# A nanobody against a helix-turn-helix regulator

The starting design is a nanobody that sits with its CDR2 and CDR3 loops against a helix-turn-helix transcriptional regulator from Acetobacteraceae. All structures and binding outcomes here are computed, not measured.

Target: MSLATRLRTLREHATLGQAEVAAALDVSIPTVSEWESGKKKPSRHRIPALARLFGVSTDYLLSGQELRLPDRDENGEEESLVALYRAADREVKIAVMTLLRAASDKN

Starting binder: QVQLVESGGGLVQAGGSLRLSCAASGILLRMNILAWYRQDPGKQRALVARILSDDTIFYDDSVKGRFTISRDNAKNTVHLQMNSLKPEDTAVYYCNAVRVRYGLNYWGQGTQVTVSS

Predicted starting complex, target first:
Amino acid sequence: MSLATRLRTLREHATLGQAEVAAALDVSIPTVSEWESGKKKPSRHRIPALARLFGVSTDYLLSGQELRLPDRDENGEEESLVALYRAADREVKIAVMTLLRAASDKN
Amino acid sequence: QVQLVESGGGLVQAGGSLRLSCAASGILLRMNILAWYRQDPGKQRALVARILSDDTIFYDDSVKGRFTISRDNAKNTVHLQMNSLKPEDTAVYYCNAVRVRYGLNYWGQGTQVTVSS
């Protein structure tokens, strides 16, 4: 998944229009459109601002991955879980997280 | 379990003020976009105010200058200060949190605000 696609996905998840992102970053609407189409990349100094805007790490924004300690997803179960979770309705997502939080040995 | 709990609603005369609060458990609000929505009978929820993860704020035009959204990450709460209230502000108000990376939406149960003339 490209930086361009991640930017568009994050904006859609946030329920923001390109105009709202443009206003937040003090850039033009065409600039945001060009970032999301892949015609241009955001400048290096804007990456932290975009990450803060969307509440993600700069590593996720740039690479699509966060730092993970040593576990590997040997059976693909974590990748499948994430994909299924992303596709689920809001009520289903809430139910899944409710179950998982209840099952966890939290702090 | 994730829970958002609104408080601070009630009955107030026109021109008055209310402060809505929303306390979160099971998630950290600092990682979320936060919003207040309102719902009139028979209508879809409408955005009132939104505060982004970097504290950028958007207001519906009808409330600009009268309402203020704020977050308190230390207390894990979000607030809506509602001043100069009008009968038209009468609605059920909902707290909303969005974890943008995953497209997760969380909603509270709503709190009634009633503004009498």
């Amino acid at each position: 998944m490209s930086l361009a696609t991640r930017l568009r996905t994050l904006r859609e998840h946030a329920t923001l229009g390109q105009a709202e992102v443009a206003a937040a970053l003090d850039v033009s609407i065409p600039t945001v459109s060009e970032w999301e189409s892949g015609k241009k990349k955001p400048s290096r100094h804007r990456i932290p601002a975009l990450a803060r805007l969307f509440g993600v790490s700069t590593d996720y924004l740039l690479s699509g991955q966060e730092l993970r300690l040593p576990d590997r997803d040997e059976n693909g179960e974590e990748e499948s879980l994430v994909a299924l979770y992303r596709a689920a309705d809001r009520e289903v997502k809430i139910a899944v997280m409710t179950l998982l939080r209840a099952a966890s040995d939290k702090n | 379990q994730v829970q958002l709990v609104e408080s601070g609603g009630g009955l107030v005369q026109a021109g008055g003020s209310l402060r809505l609060s929303c306390a979160a458990s099971g998630i950290l609000l600092r990682m979320n976009i936060l919003a207040w929505y309102r719902q009139d009978p028979g209508k879809q929820r409408a955005l009132v105010a939104r505060i982004l993860s970097d504290d950028t704020i958007f207001y519906d035009d009808s409330v600009k200058g009268r309402f203020t959204i704020s977050r308190d990450n230390a207390k894990n709460t979000v607030h809506l200060q509602m001043n100069s209230l009008k009968p038209e502000d009468t609605a059920v108000y909902y707290c909303n949190a969005v974890r943008v990376r995953y497209g997760l939406n969380y909603w509270g149960q709503g709190t009634q605000v009633t503004v009498s003339s």

Numbering runs sequentially along each chain and follows no antibody scheme. CDR2 lies across target Leu16, Glu20, Arg52 and Leu53, while CDR3 reaches from target Leu10, His13 and Ala14 to Tyr60 and Glu66. Replacements are always in the binder. Each mutant is compared with the parent sequence, the best design so far, and succeeds it only if predicted to be better.

## The CDR2 and CDR3 faces

Binder Leu52 in CDR2 rests on target Leu16 and Leu53, Thr56 grazes target Ala24 and Leu53, and Asn105 in CDR3 has no stable partner. Is p.Leu52Tyr/p.Thr56Val/p.Asn105Phe predicted to be beneficial, detrimental or neutral?

Strongly detrimental. No reliable binding arrangement emerges. Tyrosine may be too bulky and polar for the spot against two leucines, though the other replacements could share the blame.

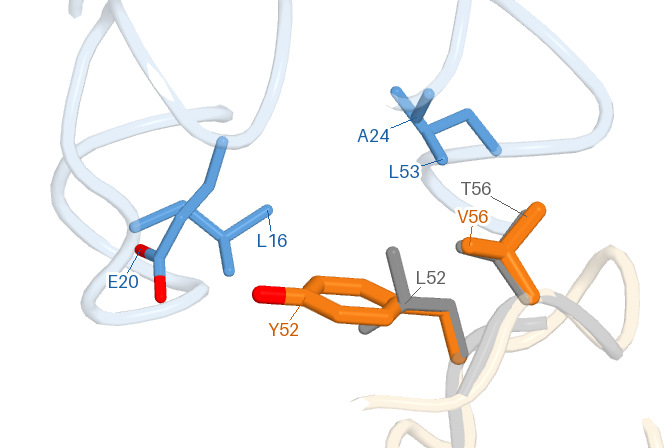
Close-up of p.Leu52Tyr/p.Thr56Val near target Leu16, Ala24 and Leu53, with old side chains gray, new ones orange and target residues blue. Each close-up shows one of several predicted models, with close polar atoms joined by dashes; a bond that most other predictions lack is treated as absent in the text.

In CDR3, Val100 nestles against target Leu10, Ala14 and Phe54 and forms a backbone hydrogen bond to His13; binder Asn105 and Tyr106 make no lasting contact. Is p.Val100Leu/p.Asn105Ile/p.Tyr106Trp good or bad for predicted binding?

Very bad. The mutant cannot be placed with confidence. All three replacements are nonpolar, but leucine may fit the valine's niche less well.

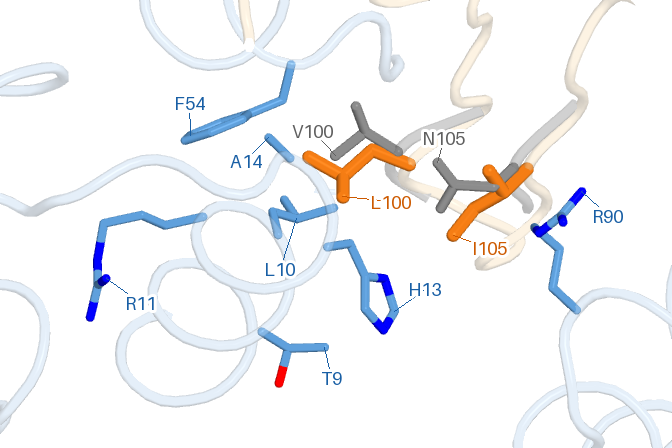
The p.Val100Leu/p.Asn105Ile replacements near target Leu10, His13, Ala14 and Phe54.

Binder Asp54 lies against target Arg52 and Leu53, bonding backbone to backbone with the arginine. Binder Gly103 hydrogen-bonds through its backbone to target His13, while its neighbor Leu104 holds nothing steadily. Does p.Asp54Gly/p.Gly103Met/p.Leu104Glu compromise modelled binding?

Yes, severely. The model finds no convincing complex. Adding a glycine to CDR2 and removing one from CDR3 may disturb both backbone bonds.

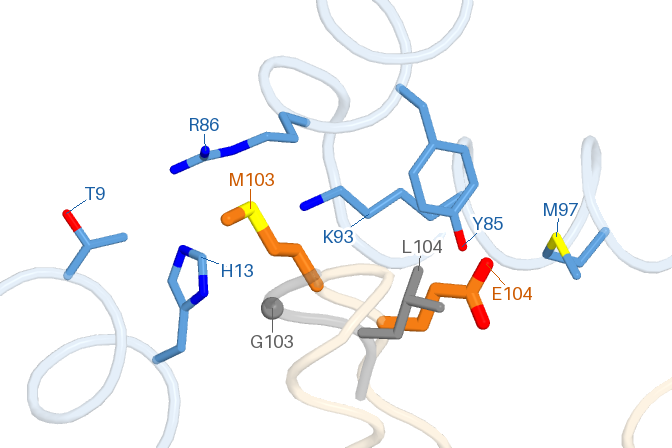
The p.Gly103Met/p.Leu104Glu replacements near target His13, Lys93 and Met97.

Binder Arg101 stretches over target Val56, Tyr60 and Glu66, and Gly103 has its bond to target His13. With p.Arg101Met/p.Gly103Arg, is expected binding increased, decreased or unchanged?

Greatly decreased. Methionine keeps the same three neighbors but offers the glutamate no positive charge. The new arginine leans on target His13 without the backbone bond, and binder Val100 leaves target Phe54 as the nanobody shifts. Either replacement could be responsible.

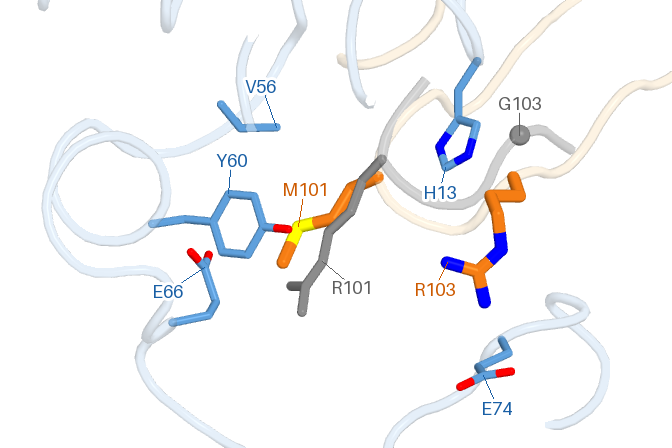
The p.Arg101Met/p.Gly103Arg replacements with target His13, Val56, Tyr60 and Glu66.

Ile33 in CDR1 contacts target Ala14. In CDR3, Val98 skims target His13 and Arg99 hydrogen-bonds to the backbone of target Gly55. How is p.Ile33Thr/p.Val98Ile/p.Arg99Ser expected to bind relative to the parent sequence?

Likely much worse. The binder moves, Thr33 and Ile98 only brush the target, and Ser99 has no partner. A new bond from binder Arg50 to the target Thr15 backbone apparently cannot compensate.

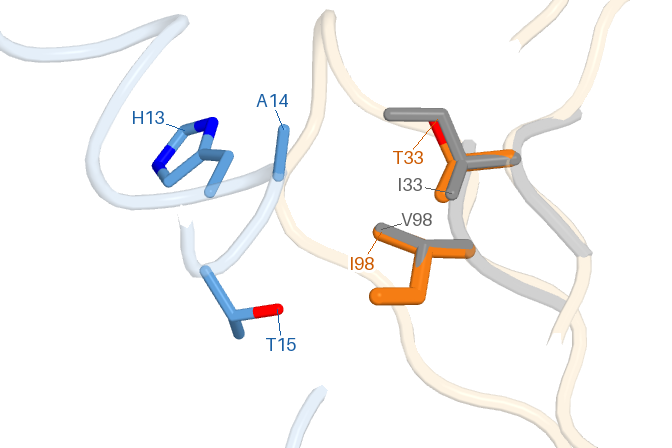
The p.Ile33Thr/p.Val98Ile replacements beside target His13, Ala14 and Thr15.

## CDR1 and the neighboring loops

Leu28 and Asn32 in CDR1 have no steady hold on the target, and binder Val98 is just within reach of target His13. Which label fits the prediction for p.Leu28Ser/p.Asn32Arg/p.Val98Ile: beneficial, detrimental or neutral?

Beneficial, and this mutant becomes the parent sequence. Ile98 settles on target Ala14, while Ser28 and Arg32 stay unengaged. In the adjusted position, binder Ser53 bonds to the target Leu53 backbone, and binder Arg101 leaves target Val56 and gains a backbone bond to His13. Isoleucine's extra carbon may help, but the previous mutant had it too, so context matters.

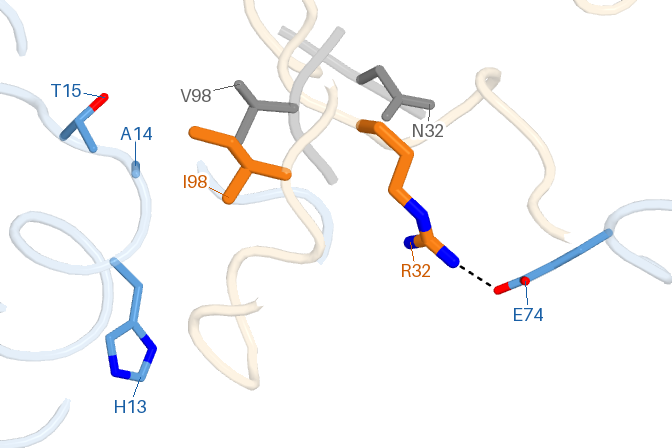
The p.Asn32Arg/p.Val98Ile replacements with target His13, Ala14, Thr15 and Glu74.

Binder Ile33 and Ile98 now share target Ala14, and Ser53 bonds to the target Leu53 backbone. Is p.Ile33Thr/p.Ser53Asp/p.Ile98Arg expected to be good or bad for binding?

Very bad. No trustworthy complex is found. Charges may be costly here, with arginine facing a methyl group and aspartate close to backbone oxygens.

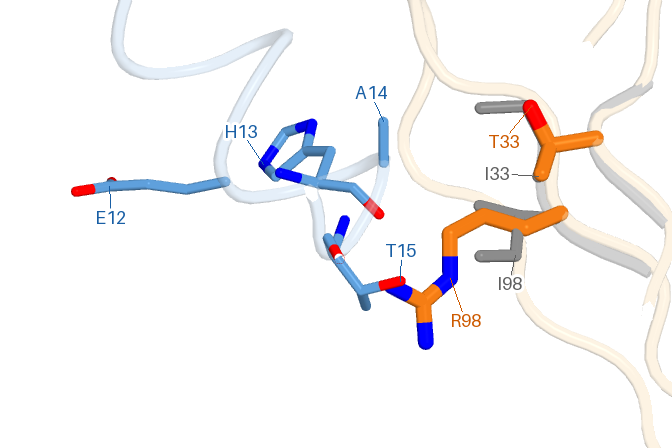
The p.Ile33Thr/p.Ile98Arg replacements near target Glu12, His13, Ala14 and Thr15.

Binder Asp54 touches target Arg52 and Leu53. Binder Arg101 lies on target Tyr60 and forms a salt bridge with Glu66, and both it and Gly103 make backbone bonds to target His13. Is p.Asp54Glu/p.Arg101Lys/p.Gly103Pro predicted to compromise binding?

Yes, heavily. The binder shifts and Glu54 retains only target Arg52. Lysine preserves the salt bridge, yet both bonds to His13 disappear. Proline has no backbone NH and restricts the loop, which may explain part of the loss.

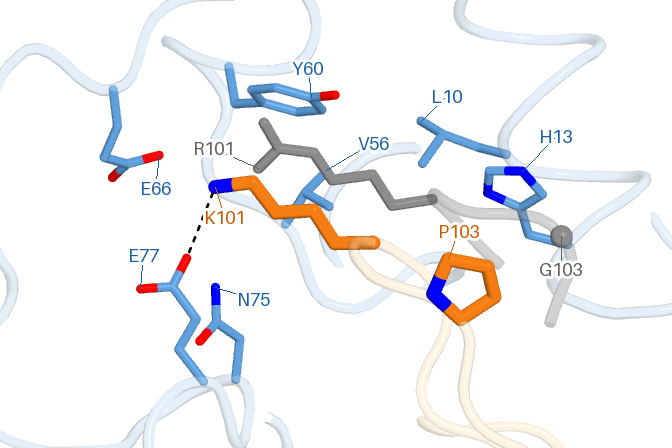
The p.Arg101Lys/p.Gly103Pro replacements with target His13, Val56, Tyr60 and Glu66.

Gly26 and Ser28 in CDR1 lack stable contacts, and Tyr102 in CDR3 grazes target His13. Does p.Gly26Arg/p.Ser28Glu/p.Tyr102Ile leave predicted binding increased, decreased or unchanged?

Essentially unchanged, so the parent sequence stays. The new charges skim target Glu74 and Arg72, and Ile102 makes a backbone bond to target Arg101. Binder Arg32 and Arg99 gain salt bridges to target Asp71 and Glu78. Such peripheral pairs may add little because water competes for them.

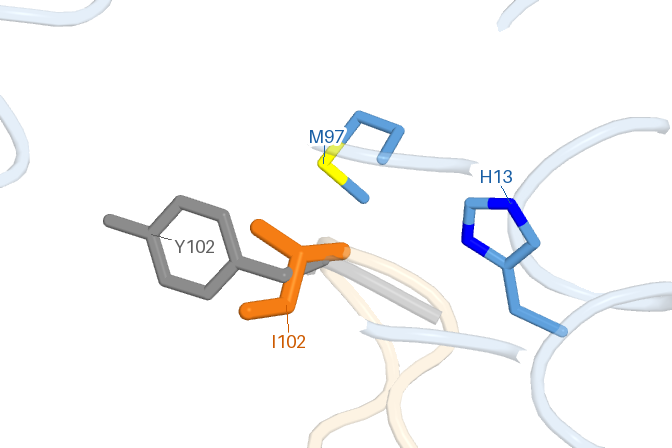
The p.Tyr102Ile replacement beside target His13 and Met97.

Binder Ser28 is unengaged, whereas Ser53 hydrogen-bonds to the target Leu53 backbone. What is the expected outcome of p.Ser28Tyr/p.Ser53Tyr against the parent sequence?

Likely far weaker binding. Tyr28 finds target Asn75, Gly76, Glu77 and Ser80, and Tyr53 covers target Phe54 and Gly55. However, binder Leu52 loses both target leucines and Asp54 loses its packing on target Arg52. The large rings seem to lever CDR2 out of place.

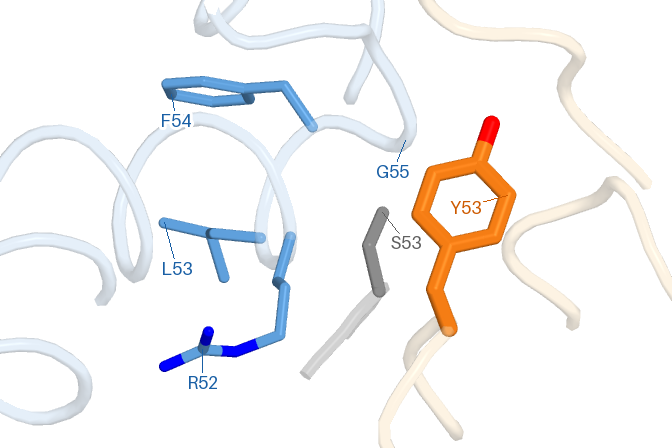
The p.Ser53Tyr replacement with target Arg52, Leu53, Phe54 and Gly55.

## Around target Leu53

Binder Leu52 spans target Leu16 and Leu53, while Arg99 has no regular partner in the parent sequence. Is the computed effect of p.Leu52Pro/p.Arg99Ser beneficial, detrimental or neutral?

Strongly detrimental. The model cannot settle on a placement. Proline plausibly shortens the hydrophobic contact and strains CDR2, although the serine is not tested separately.

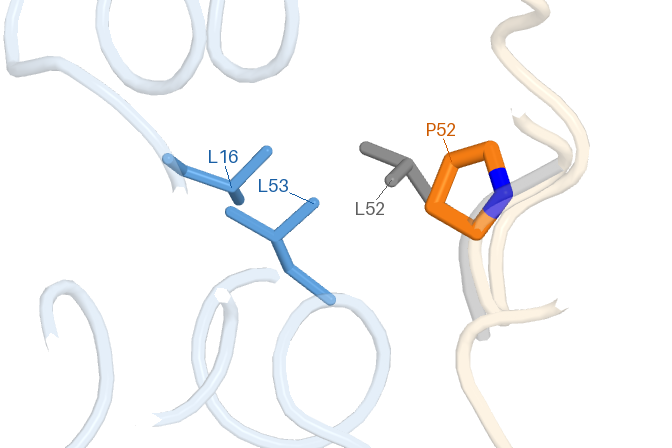
The p.Leu52Pro replacement near target Leu16 and Leu53.

Binder Asp54 rests against target Arg52 and Leu53, and Arg99 remains unengaged. Is p.Asp54Asn/p.Arg99Val good or bad for modelled binding?

Good, and both replacements carry forward. Asn54 keeps the same neighbors and Val99 makes no steady contact, so the contacts do not explain the gain. Asparagine preserves aspartate's shape, and the negative charge appears dispensable despite the nearby arginine.

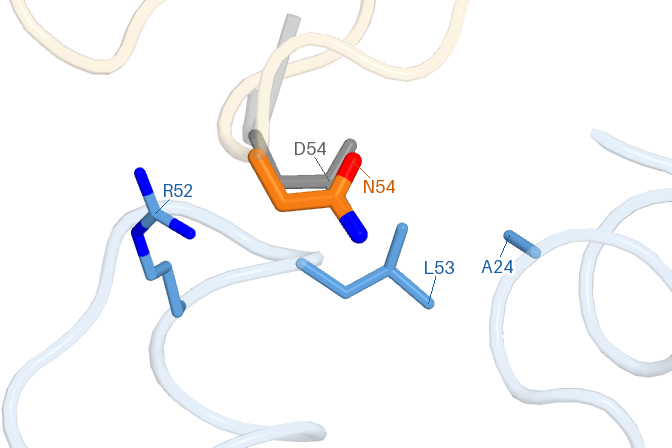
The p.Asp54Asn replacement with target Ala24, Arg52 and Leu53.

In CDR1, Met31 lies on target Gly55 and Ile33 on target Ala14; binder Ser53 still bonds to the target Leu53 backbone. Does p.Met31Ile/p.Ile33Thr/p.Ser53Ala compromise expected binding?

No, it strengthens it, giving a new parent sequence. All three new residues touch the target only lightly. Binder Asn54 gains a backbone-to-backbone bond with target Arg52, while binder Arg101 loses its bond to target His13. A small alanine may let the backbones meet, though no replacement can be credited alone. Thr33, present in two earlier setbacks, is tolerable in this company.

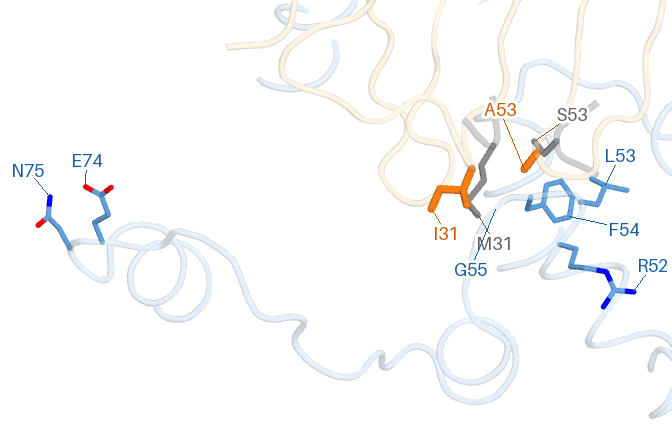
The p.Met31Ile/p.Ser53Ala replacements beside target Arg52, Leu53, Phe54 and Gly55.

## Around target Ala14 and Tyr60

Binder Thr33 skims target Ala14, and Val100 sits among target Leu10, Ala14 and Phe54. Binder Leu104 now lies against target Leu100, Arg101 and Ser104. With p.Thr33Ser/p.Val100Met/p.Leu104Tyr, is computed binding increased, decreased or unchanged?

Sharply decreased. Ser33 still skims the alanine and Met100 keeps valine's partners, but Tyr104 loses contact. The binder shifts, and its Arg50 lets go of target Thr15 and Leu16. The larger side chains may prevent these patches from engaging together.

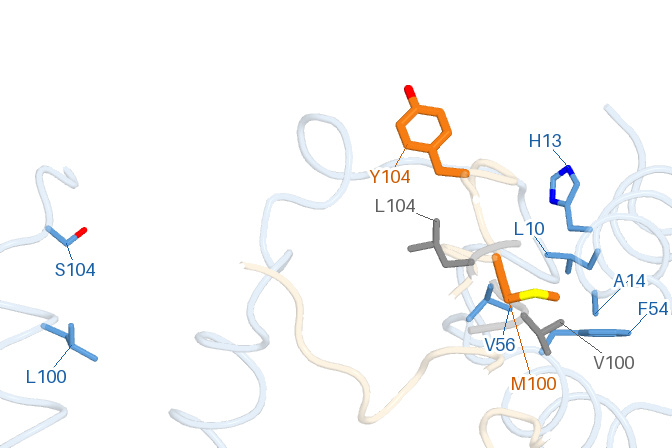
The p.Val100Met/p.Leu104Tyr replacements with target Leu10, Ala14, Phe54, Leu100 and Ser104.

Binder Ile31 brushes target Phe54 and Gly55, Val100 occupies its niche by target Leu10, and Tyr102 grazes target His13, Met97 and Arg101. How should p.Ile31Pro/p.Val100Leu/p.Tyr102His compare with the parent sequence in predicted binding?

Likely weaker. Pro31 rests on target Gly55 and His102 skims only His13, while Leu100 no longer contacts target Leu10. As the binder moves, its Arg50 loses a salt bridge to target Glu20, and Thr56 and Ile98 leave target Ala24 and Ala14. Again, a longer residue at position 100 may displace the interface.

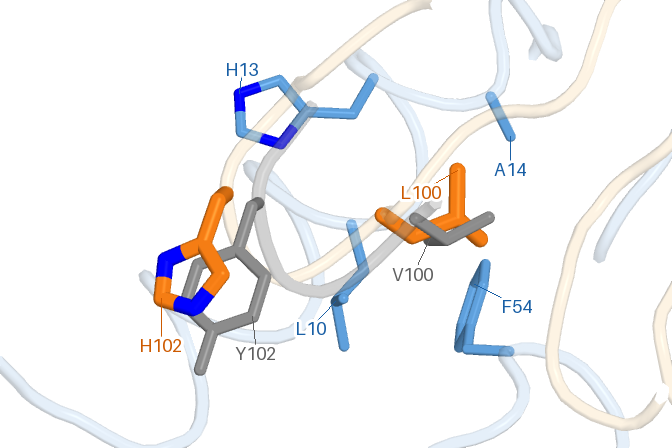
The p.Val100Leu/p.Tyr102His replacements with target Leu10, His13, Ala14 and Phe54.

Arg50 in CDR2 hydrogen-bonds to target Thr15, lies along Leu16 and pairs with Glu20. Binder Ala53 lightly meets target residues 52 to 55, and binder Arg101 engages target Tyr60 and Glu66. Is p.Arg50Gly/p.Ala53Leu/p.Arg101Gln predicted to be beneficial, detrimental or neutral?

Strongly detrimental. Gly50 holds nothing, and Gln101 touches target His13, Val56 and Tyr60 but cannot form a salt bridge. The new leucine meets target Leu53 and Phe54, while the shifted binder loses backbone bonds from Asn54 and Asn105. Removing two charge pairs probably outweighs the added packing.

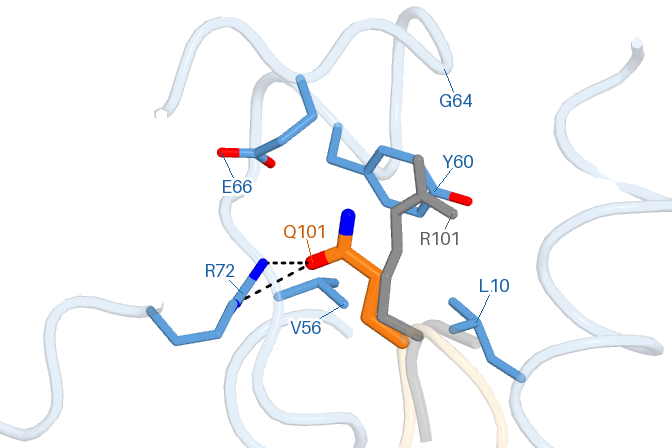
The p.Arg101Gln replacement with target Val56, Tyr60 and Glu66.

Binder Thr33 grazes target Ala14, Arg50 grips target Thr15, Leu16 and Glu20, and Thr56 rests on target Ala24. Is p.Thr33Ala/p.Arg50Leu/p.Thr56Ile good or bad for expected binding?

Very bad. No dependable arrangement remains. A likely cause is that leucine can supply neither arginine's hydrogen bonds nor its charge.

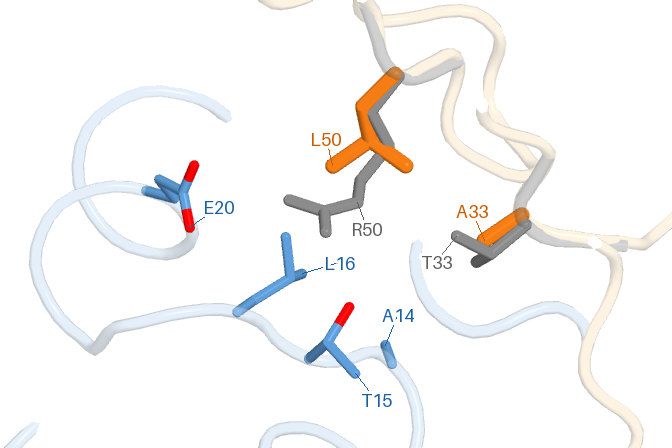
The p.Thr33Ala/p.Arg50Leu replacements near target Ala14, Thr15, Leu16 and Glu20.

Binder Ala53 sits lightly by target residues 52 to 55, binder Arg101 holds target Tyr60 and Glu66, and Tyr102 skims target His13, Met97 and Arg101. Does p.Ala53Arg/p.Arg101Ser/p.Tyr102His compromise predicted binding?

Yes, severely. The binder's position becomes uncertain. Arginine may crowd position 53, while serine is short and uncharged where a salt bridge stood.

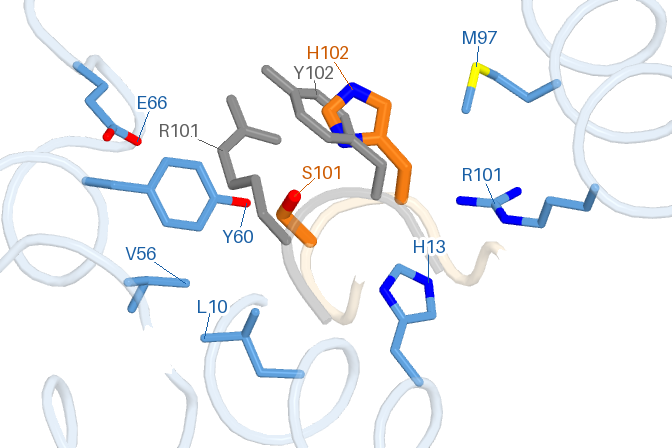
The p.Arg101Ser/p.Tyr102His replacements near target His13, Tyr60, Glu66 and Met97.

## The whole interface

The best design carries p.Leu28Ser/p.Met31Ile/p.Asn32Arg/p.Ile33Thr/p.Ser53Ala/p.Asp54Asn/p.Val98Ile/p.Arg99Val. It is predicted to bind far better than the starting design, with a confidently modelled interface.

Final binder: QVQLVESGGGLVQAGGSLRLSCAASGISLRIRTLAWYRQDPGKQRALVARILANDTIFYDDSVKGRFTISRDNAKNTVHLQMNSLKPEDTAVYYCNAIVVRYGLNYWGQGTQVTVSS

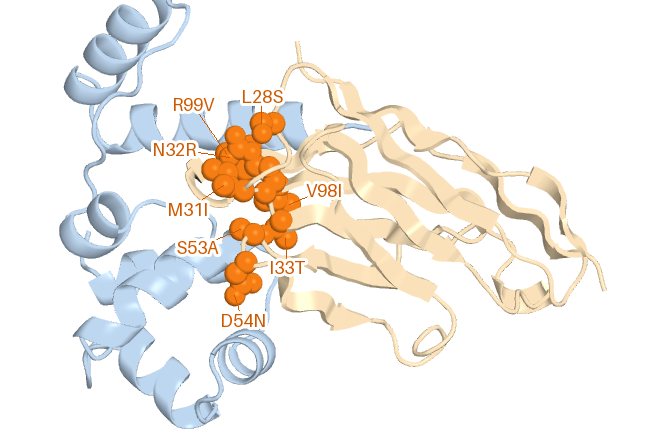
The final complex, with the target pale blue, the binder pale orange and side chains that differ from the start as orange spheres.

Because replacements come in groups, preferences at single positions are inferences. In CDR2, the predictions favor Arg50 for target Thr15 and Glu20, aliphatic Leu52 for target Leu16 and Leu53, a small residue at 53, and Asn54 bonding to the target Arg52 backbone. Binder Thr56 and Phe58 add packing on target Ala24 and Glu20.

In CDR3, they favor Ile98 on target Ala14, compact Val100 among target Leu10, Ala14 and Phe54, Arg101 for target Tyr60 and Glu66, and Gly103 for its backbone bond to target His13. Binder Leu104, Asn105, Tyr106 and framework Trp107 extend the interface along the target's last helix, around its Ser104 and Asp105.

The predictions argue against bulk or charge at binder position 53, longer side chains at 100, any side chain at 103, and giving up Leu52 or the arginines at 50 and 101. Extra peripheral salt bridges bring no evident gain. What they favor is a close fit that keeps CDR2 and CDR3 seated together.